The target, Protein YjdM C-terminal domain-containing protein: MSEEYVYDEATGEWVPAGEVSAATPASDGMEVRDSVGNLLADGDAVTLIKDLKVKGTSQTLKRGTAIKSIRLTGDPQEIDCRFDGIKGLVLRAEFVKKR

The starting binder, a nanobody (VHH): QVQLQESGGGLVAAGGSLRLSCAASGNTSRIRGMGWYRQAPGKERELVASITSKGYIKYADSVKGRFTISRDNAKNTVYLAMASLKPEDTAVYYCAAYTFPGDYDPYSAYVKDYYWGQGTQVTVSS

Co-folded model of the target and the binder:
Amino acid sequence: MSEEYVYDEATGEWVPAGEVSAATPASDGMEVRDSVGNLLADGDAVTLIKDLKVKGTSQTLKRGTAIKSIRLTGDPQEIDCRFDGIKGLVLRAEFVKKR
Amino acid sequence: QVQLQESGGGLVAAGGSLRLSCAASGNTSRIRGMGWYRQAPGKERELVASITSKGYIKYADSVKGRFTISRDNAKNTVYLAMASLKPEDTAVYYCAAYTFPGDYDPYSAYVKDYYWGQGTQVTVSS
Repeated sequence: MSEEYVYDEATGEWVPAGEVSAATPASDGMEVRDSVGNLLADGDAVTLIKDLKVKGTSQTLKRGTAIKSIRLTGDPQEIDCRFDGIKGLVLRAEFVKKR
Repeated sequence: QVQLQESGGGLVAAGGSLRLSCAASGNTSRIRGMGWYRQAPGKERELVASITSKGYIKYADSVKGRFTISRDNAKNTVYLAMASLKPEDTAVYYCAAYTFPGDYDPYSAYVKDYYWGQGTQVTVSS
């Protein structure tokens, strides 16, 4: 398709195929920190510091909700986790506090 | 809505190399990340490597230093270069892509909506 999109490593965006920049180095495991600056790692337990709507569901995660084990995605601002039977829940690290 | 087409699996001797490919087509503008998962008989499917749309990469500890994920900017294709292969790497390897439902809002939580390839067998003989 003439409008097929490809990932442009230089800009970090999916762009039309004719707009691709030169490749840039991918991230190399940047640190991920919680709302108060604690370093996060795979397997850490955290609690939410605010209510968060869960897009794609009717749920809102309440402040104080415990998440027993997180995974890092490589993005320094993200965590991936499982909660209440939902796998693949992604939220910003700044919205949690390490237990 | 997203179709994934895998290739590159096979039989290889321990210490050898393989390169897996996965081309995405369809509604690819919403892809937030792509990667490779594997499942050995009797085990749960596990992440091997992933790359987000912003270019952030994550590897499983068991493959760090041996496997490299990369992307062809022109073809909407991700690759997994596998080197120093061990019998423990024997598994069906699945390409995956995920999207988020709805408009992106950084102040929400999101459930990944996954799309999967059919899987390609990698067998490492000792």

Residues are numbered sequentially along each chain, not by an antibody scheme. The site had two parts. The binder's CDR3 formed backbone hydrogen bonds with target strands at Lys53, Lys55, Gly88 and Val90, and its Lys112 made a salt bridge with target Asp80. In CDR2, Tyr56 lay against the target loop from Gly74 to Pro76, while Lys58 paired with target Asp42. All structures and outcomes here were computed, and none was verified by measurement.

With the first mutant, G55A/Y110D, binding was expected to stay level with the start. Binder Tyr110 had rested against target Lys55; aspartate formed a salt bridge there and kept the backbone bond to target Val90. Binder Ala55 found no lasting partner. The binder moved and lost contacts with target Val54, Gly56 and Phe95, perhaps offsetting the new charge pair.

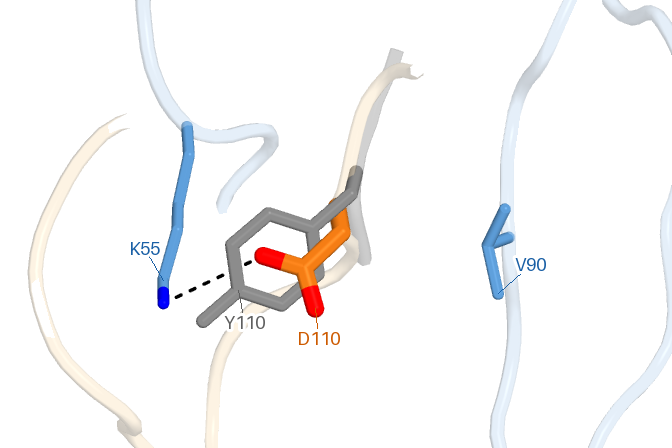
Y110D beside target Lys55 and Val90, with the old side chain gray, the new one orange and target residues blue. In every panel, a dashed line is a polar contact in that particular model; a bond that most other predictions lack is treated as absent in the text.

F100W/A109G seemed not to matter for predicted binding. The larger ring at binder position 100 met target Glu78 instead of Val90. Binder Gly109 gave up alanine's contacts with target Val54, Leu89 and Leu91 but kept both backbone bonds, suggesting that the main chain mattered more there. The start remained the running best.

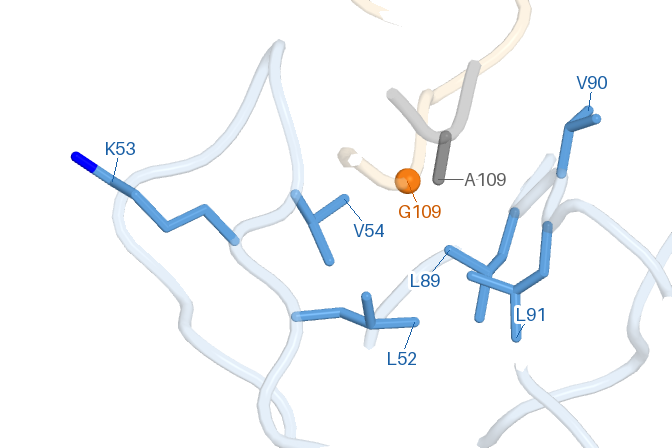
A109G near target Val54, Leu89 and Leu91.

After T99I/P101L, the binder was predicted to bind tighter, and this became the running best. Binder Leu101 lay against target Gly56, as proline had, and position 99 stayed off the interface. Binder Asp105 reached target Lys55, while Ala109 lost target Leu91. Removing proline may have let CDR3 settle differently, but neither edit was tested alone.

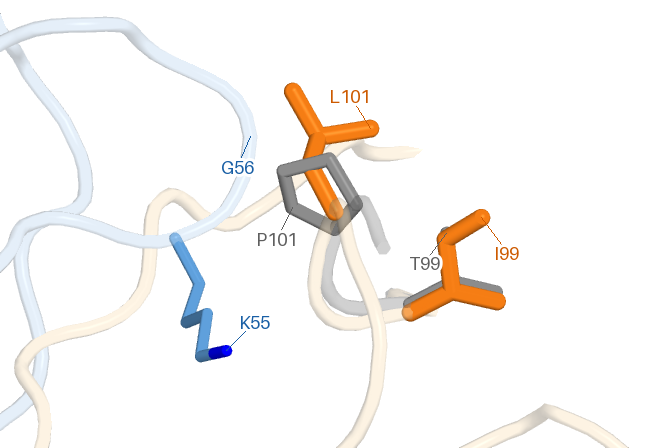
T99I/P101L with target Lys55 and Gly56.

Given I51M/K112R, diminished binding was expected. Binder Arg112 reproduced lysine's contacts, including the bridge to target Asp80, and Met51 made none. However, the binder repositioned, gaining a contact with target Leu52 but losing others with Thr73, Lys55 and Leu89. The cost may therefore have been indirect.

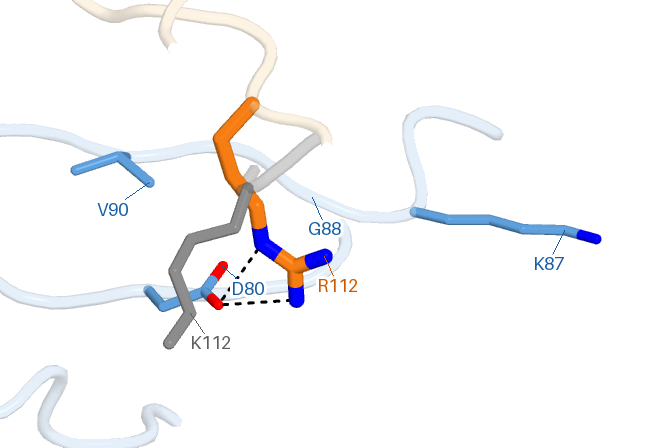
K112R near target Asp80, Gly88 and Val90.

The Y59F/A109T mutant's modelled grip was looser than the running best's. Binder Phe59 gained contact with target Asp28. Binder Thr109 kept the backbone bonds and added a hydrogen bond to target Lys53, but exchanged target Val54 and Leu89 for Leu52 and Leu91. A branched side chain may have fitted less comfortably, though either edit could have been responsible.

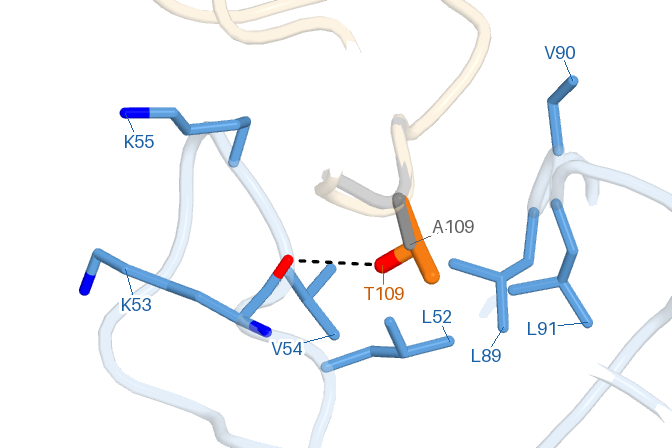
A109T among target Leu52, Lys53, Val54, Leu89 and Leu91.

Once Y59S/Y114D was introduced, binding was expected to increase, and both edits were carried forward. Binder Ser59 only grazed target Asp28, and position 114 remained out of contact. The binder shifted so that its Ile57 met target Asp28 and formed a backbone bond with target Ser27. A smaller residue at 59 plausibly let CDR2 approach this loop, although the paired edits prevented assigning credit.

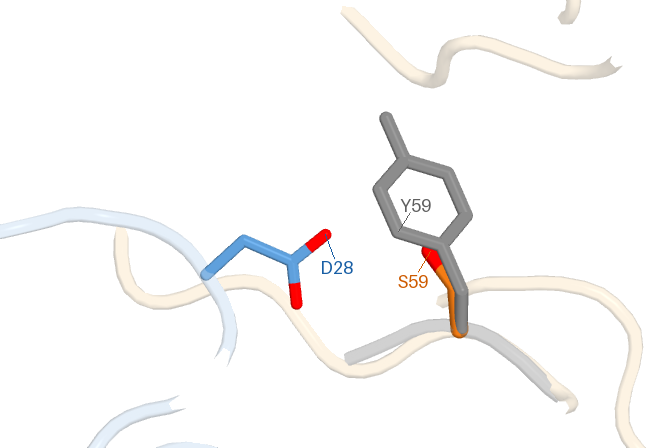
Y59S beside target Asp28.

Y110H seemed to help predicted binding and joined the running best. Like tyrosine, histidine leaned on target Lys55 and held the backbone bond to target Val90. The gain belonged to this single edit, but the unchanged contacts did not explain it.

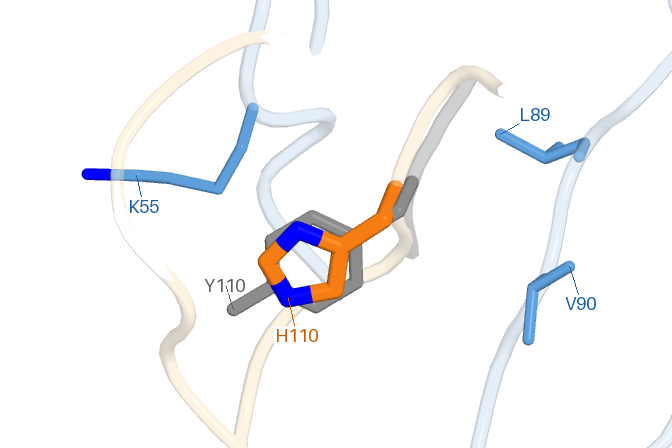
Y110H with target Lys55, Leu89 and Val90.

After T28V/S108A, the binder was predicted to bind as before, so neither edit was kept. Position 28, in CDR1, did not engage the target. Binder Ala108 touched target Lys55 as serine had, suggesting that the hydroxyl was dispensable.

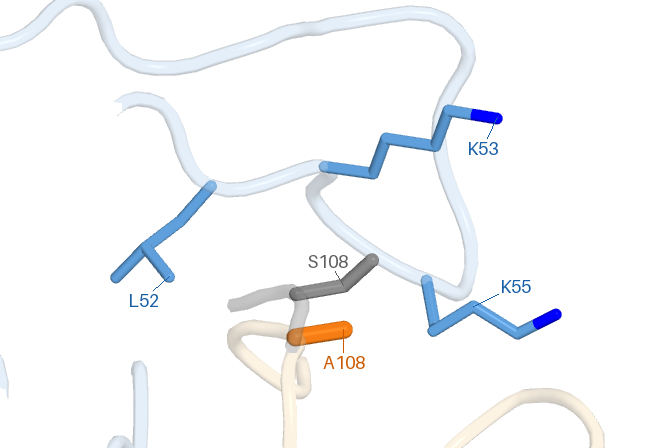
S108A near target Leu52, Lys53 and Lys55.

Given Y56K/D103N, greatly diminished binding was expected. In the running best, binder Tyr56 covered target Met30, Gly74, Asp75 and Pro76. Lysine kept only Gly74 of these and formed a salt bridge with target Glu9, apparently a poor substitute for a broad ring. The binder moved, and its Lys58 lost target Thr73. Binder position 103 merely brushed target Lys55 before and after.

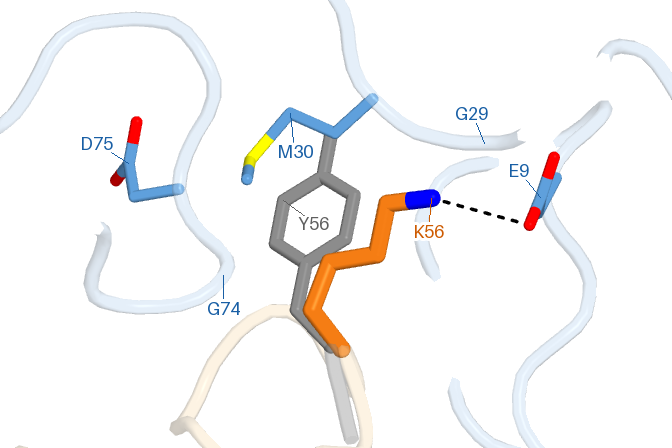
Y56K with target Glu9, Met30, Gly74 and Asp75.

The Y56G/Y107I mutant's computed grip was looser than before. Without a side chain, binder position 56 retained only a glancing contact with target Gly74, and new contacts elsewhere with target Trp14 and Ser27 did not compensate. Binder Ile107 still met target Phe95, making the missing ring at 56 the likelier cause.

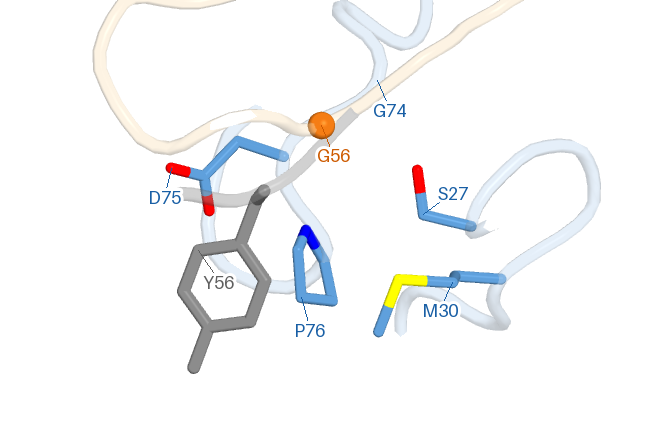
Y56G near target Met30, Gly74, Asp75 and Pro76.

With Y107G/S108H, binding was expected to stay level with the running best. Binder Gly107 traded the ring's contact with target Phe95 for a backbone hydrogen bond to target Lys50. Binder His108 kept target Lys55 and added a hydrogen bond to the backbone of target Lys53. Gains and losses may have balanced as the binder resettled.

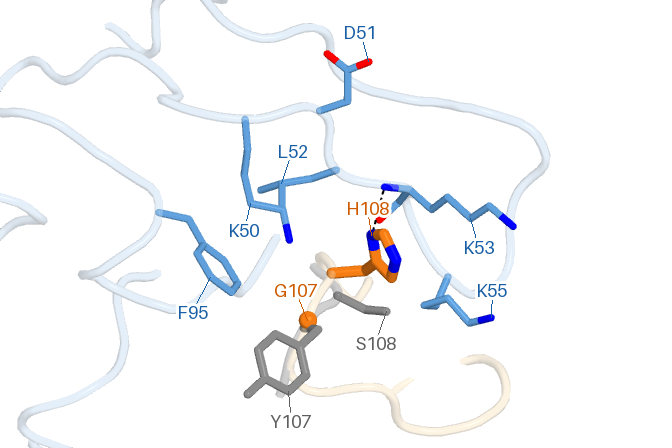
Y107G/S108H with target Lys50, Lys53, Lys55 and Phe95.

S108A alone seemed to make no difference to predicted binding. Alanine again preserved the contact with target Lys55. Binder Val111 gained a backbone bond to that same residue without evident benefit, and the running best kept serine.

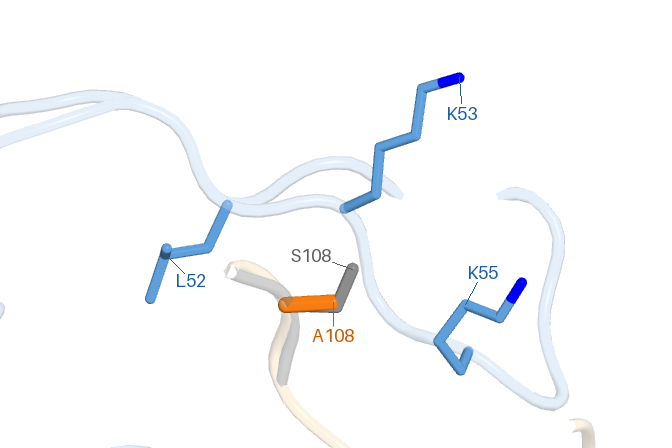
S108A beside target Leu52, Lys53 and Lys55.

After G55L/F100L, modelled binding was much as before. Binder Leu55 just reached target Ser27, while Leu100 took over phenylalanine's contact with target Val90, suggesting that an aliphatic group could serve there. A new salt bridge between binder Arg32 and target Glu78 brought no net gain.

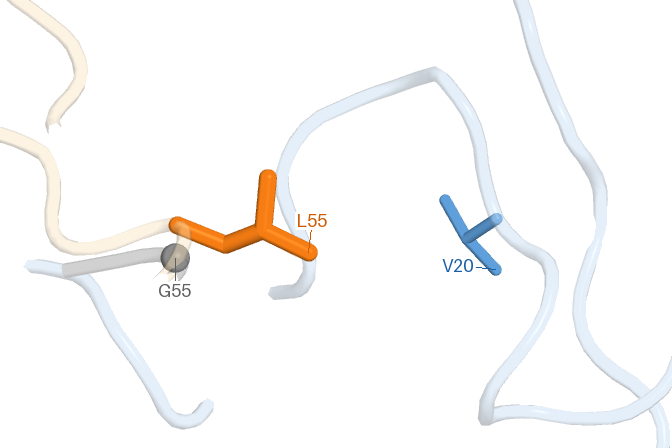
G55L shown with target Val20.

Given K54R, unaltered binding was expected. In CDR2, arginine preserved lysine's salt bridge with target Asp75 and added a hydrogen bond to target Gln77. Such bonds compete with water, which may be why this one added little. The running best stayed unchanged.

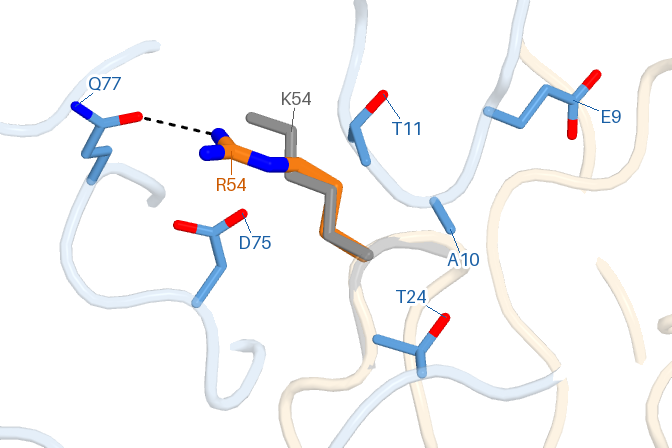
K54R near target Asp75 and Gln77.

The Y56N/K112T mutant's predicted grip was far looser. Binder Asn56 held target Gly74 and Asp75 but lost Met30 and Pro76. Binder Thr112 kept the backbone bond to target Gly88 but, being short and neutral, lost the bridge to target Asp80. Binder Lys54 also came near the like-charged target Arg92, and binder Lys58 lost target Thr73. Both parts of the site were disturbed, so neither edit could be singled out.

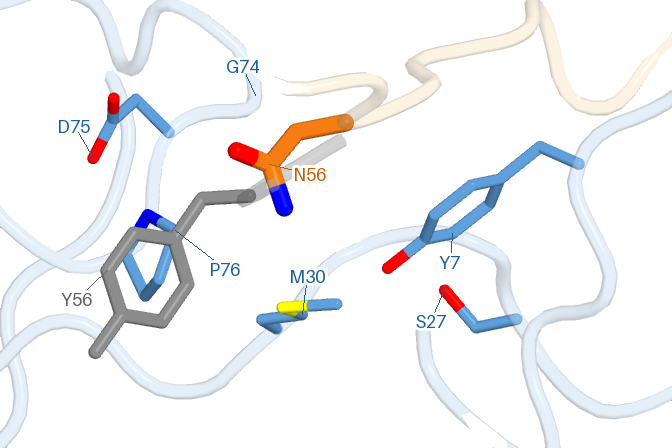
Y56N with target Met30, Gly74, Asp75 and Pro76.

Once Y56R/F100I was introduced, binding was expected to fall sharply. Of tyrosine's four target partners, binder Arg56 retained only Pro76, and binder Ile100 no longer reached target Val90. The binder shifted, again separating its Lys58 from target Thr73. Poorer packing in both loops was a plausible cause.

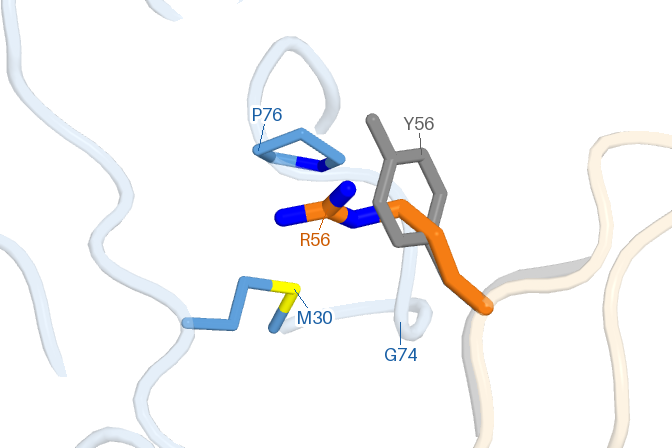
Y56R near target Met30, Gly74 and Pro76.

Y56T/L101R seemed to hurt predicted binding severely. Binder Thr56 hydrogen-bonded to the backbone of target Gly74 but left Met30, Asp75 and Pro76, and binder Lys58 once more lost target Thr73. Binder Arg101 rested on target Gly56, which leucine by then only skimmed. Every mutant lacking Tyr56 had fared worse, pointing to that ring, although each carried a second edit.

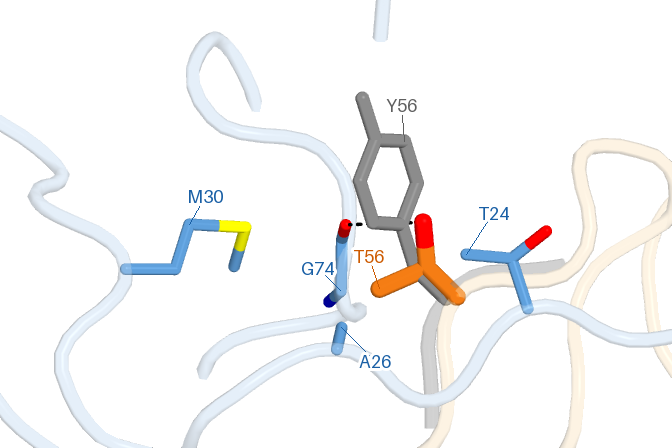
Y56T beside target Met30 and Gly74.

The overall best design carried Y59S/T99I/P101L/Y110H/Y114D and was predicted to bind far better than the start, with a confidently modelled interface: QVQLQESGGGLVAAGGSLRLSCAASGNTSRIRGMGWYRQAPGKERELVASITSKGYIKSADSVKGRFTISRDNAKNTVYLAMASLKPEDTAVYYCAAYIFLGDYDPYSAHVKDDYWGQGTQVTVSS

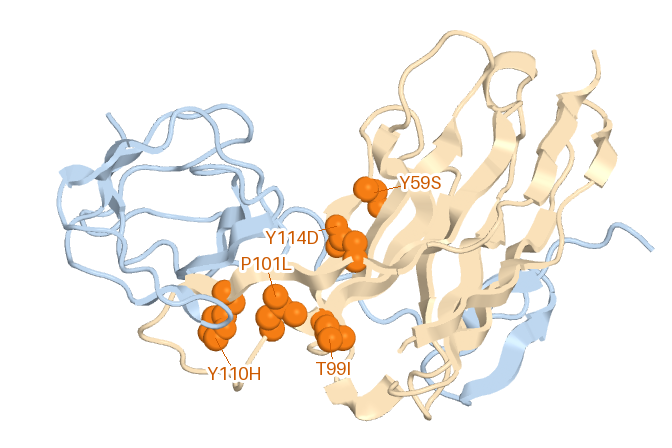
The final complex, with the target pale blue, the binder pale orange and side chains that differ from the start as orange spheres.

Against the target's loops, the predictions favored a CDR2 with tyrosine at 56, spanning target Met30 and Gly74 to Pro76. They supported a positive charge on either side: lysine or arginine at 54 for target Asp75, and Lys58 paired with target Asp42 and lying against Thr73. At binder position 59 they favored small, polar serine, introduced alongside Asp114, which in the final model hydrogen-bonded to target Asp28.

Against the strands, they favored a CDR3 that kept its backbone bonds from 109 to 112, with a small residue at 109, histidine at 110 and Lys112 reaching target Asp80. Phenylalanine or leucine at 100 suited target Val90, the binder's Ile99 and Leu101 were favored as a pair, and its positions 55 and 108 tolerated change. The edits to avoid, by these predictions, were above all replacements of Tyr56 and, less certainly, replacements of Lys112, threonine at 109 and isoleucine at 100.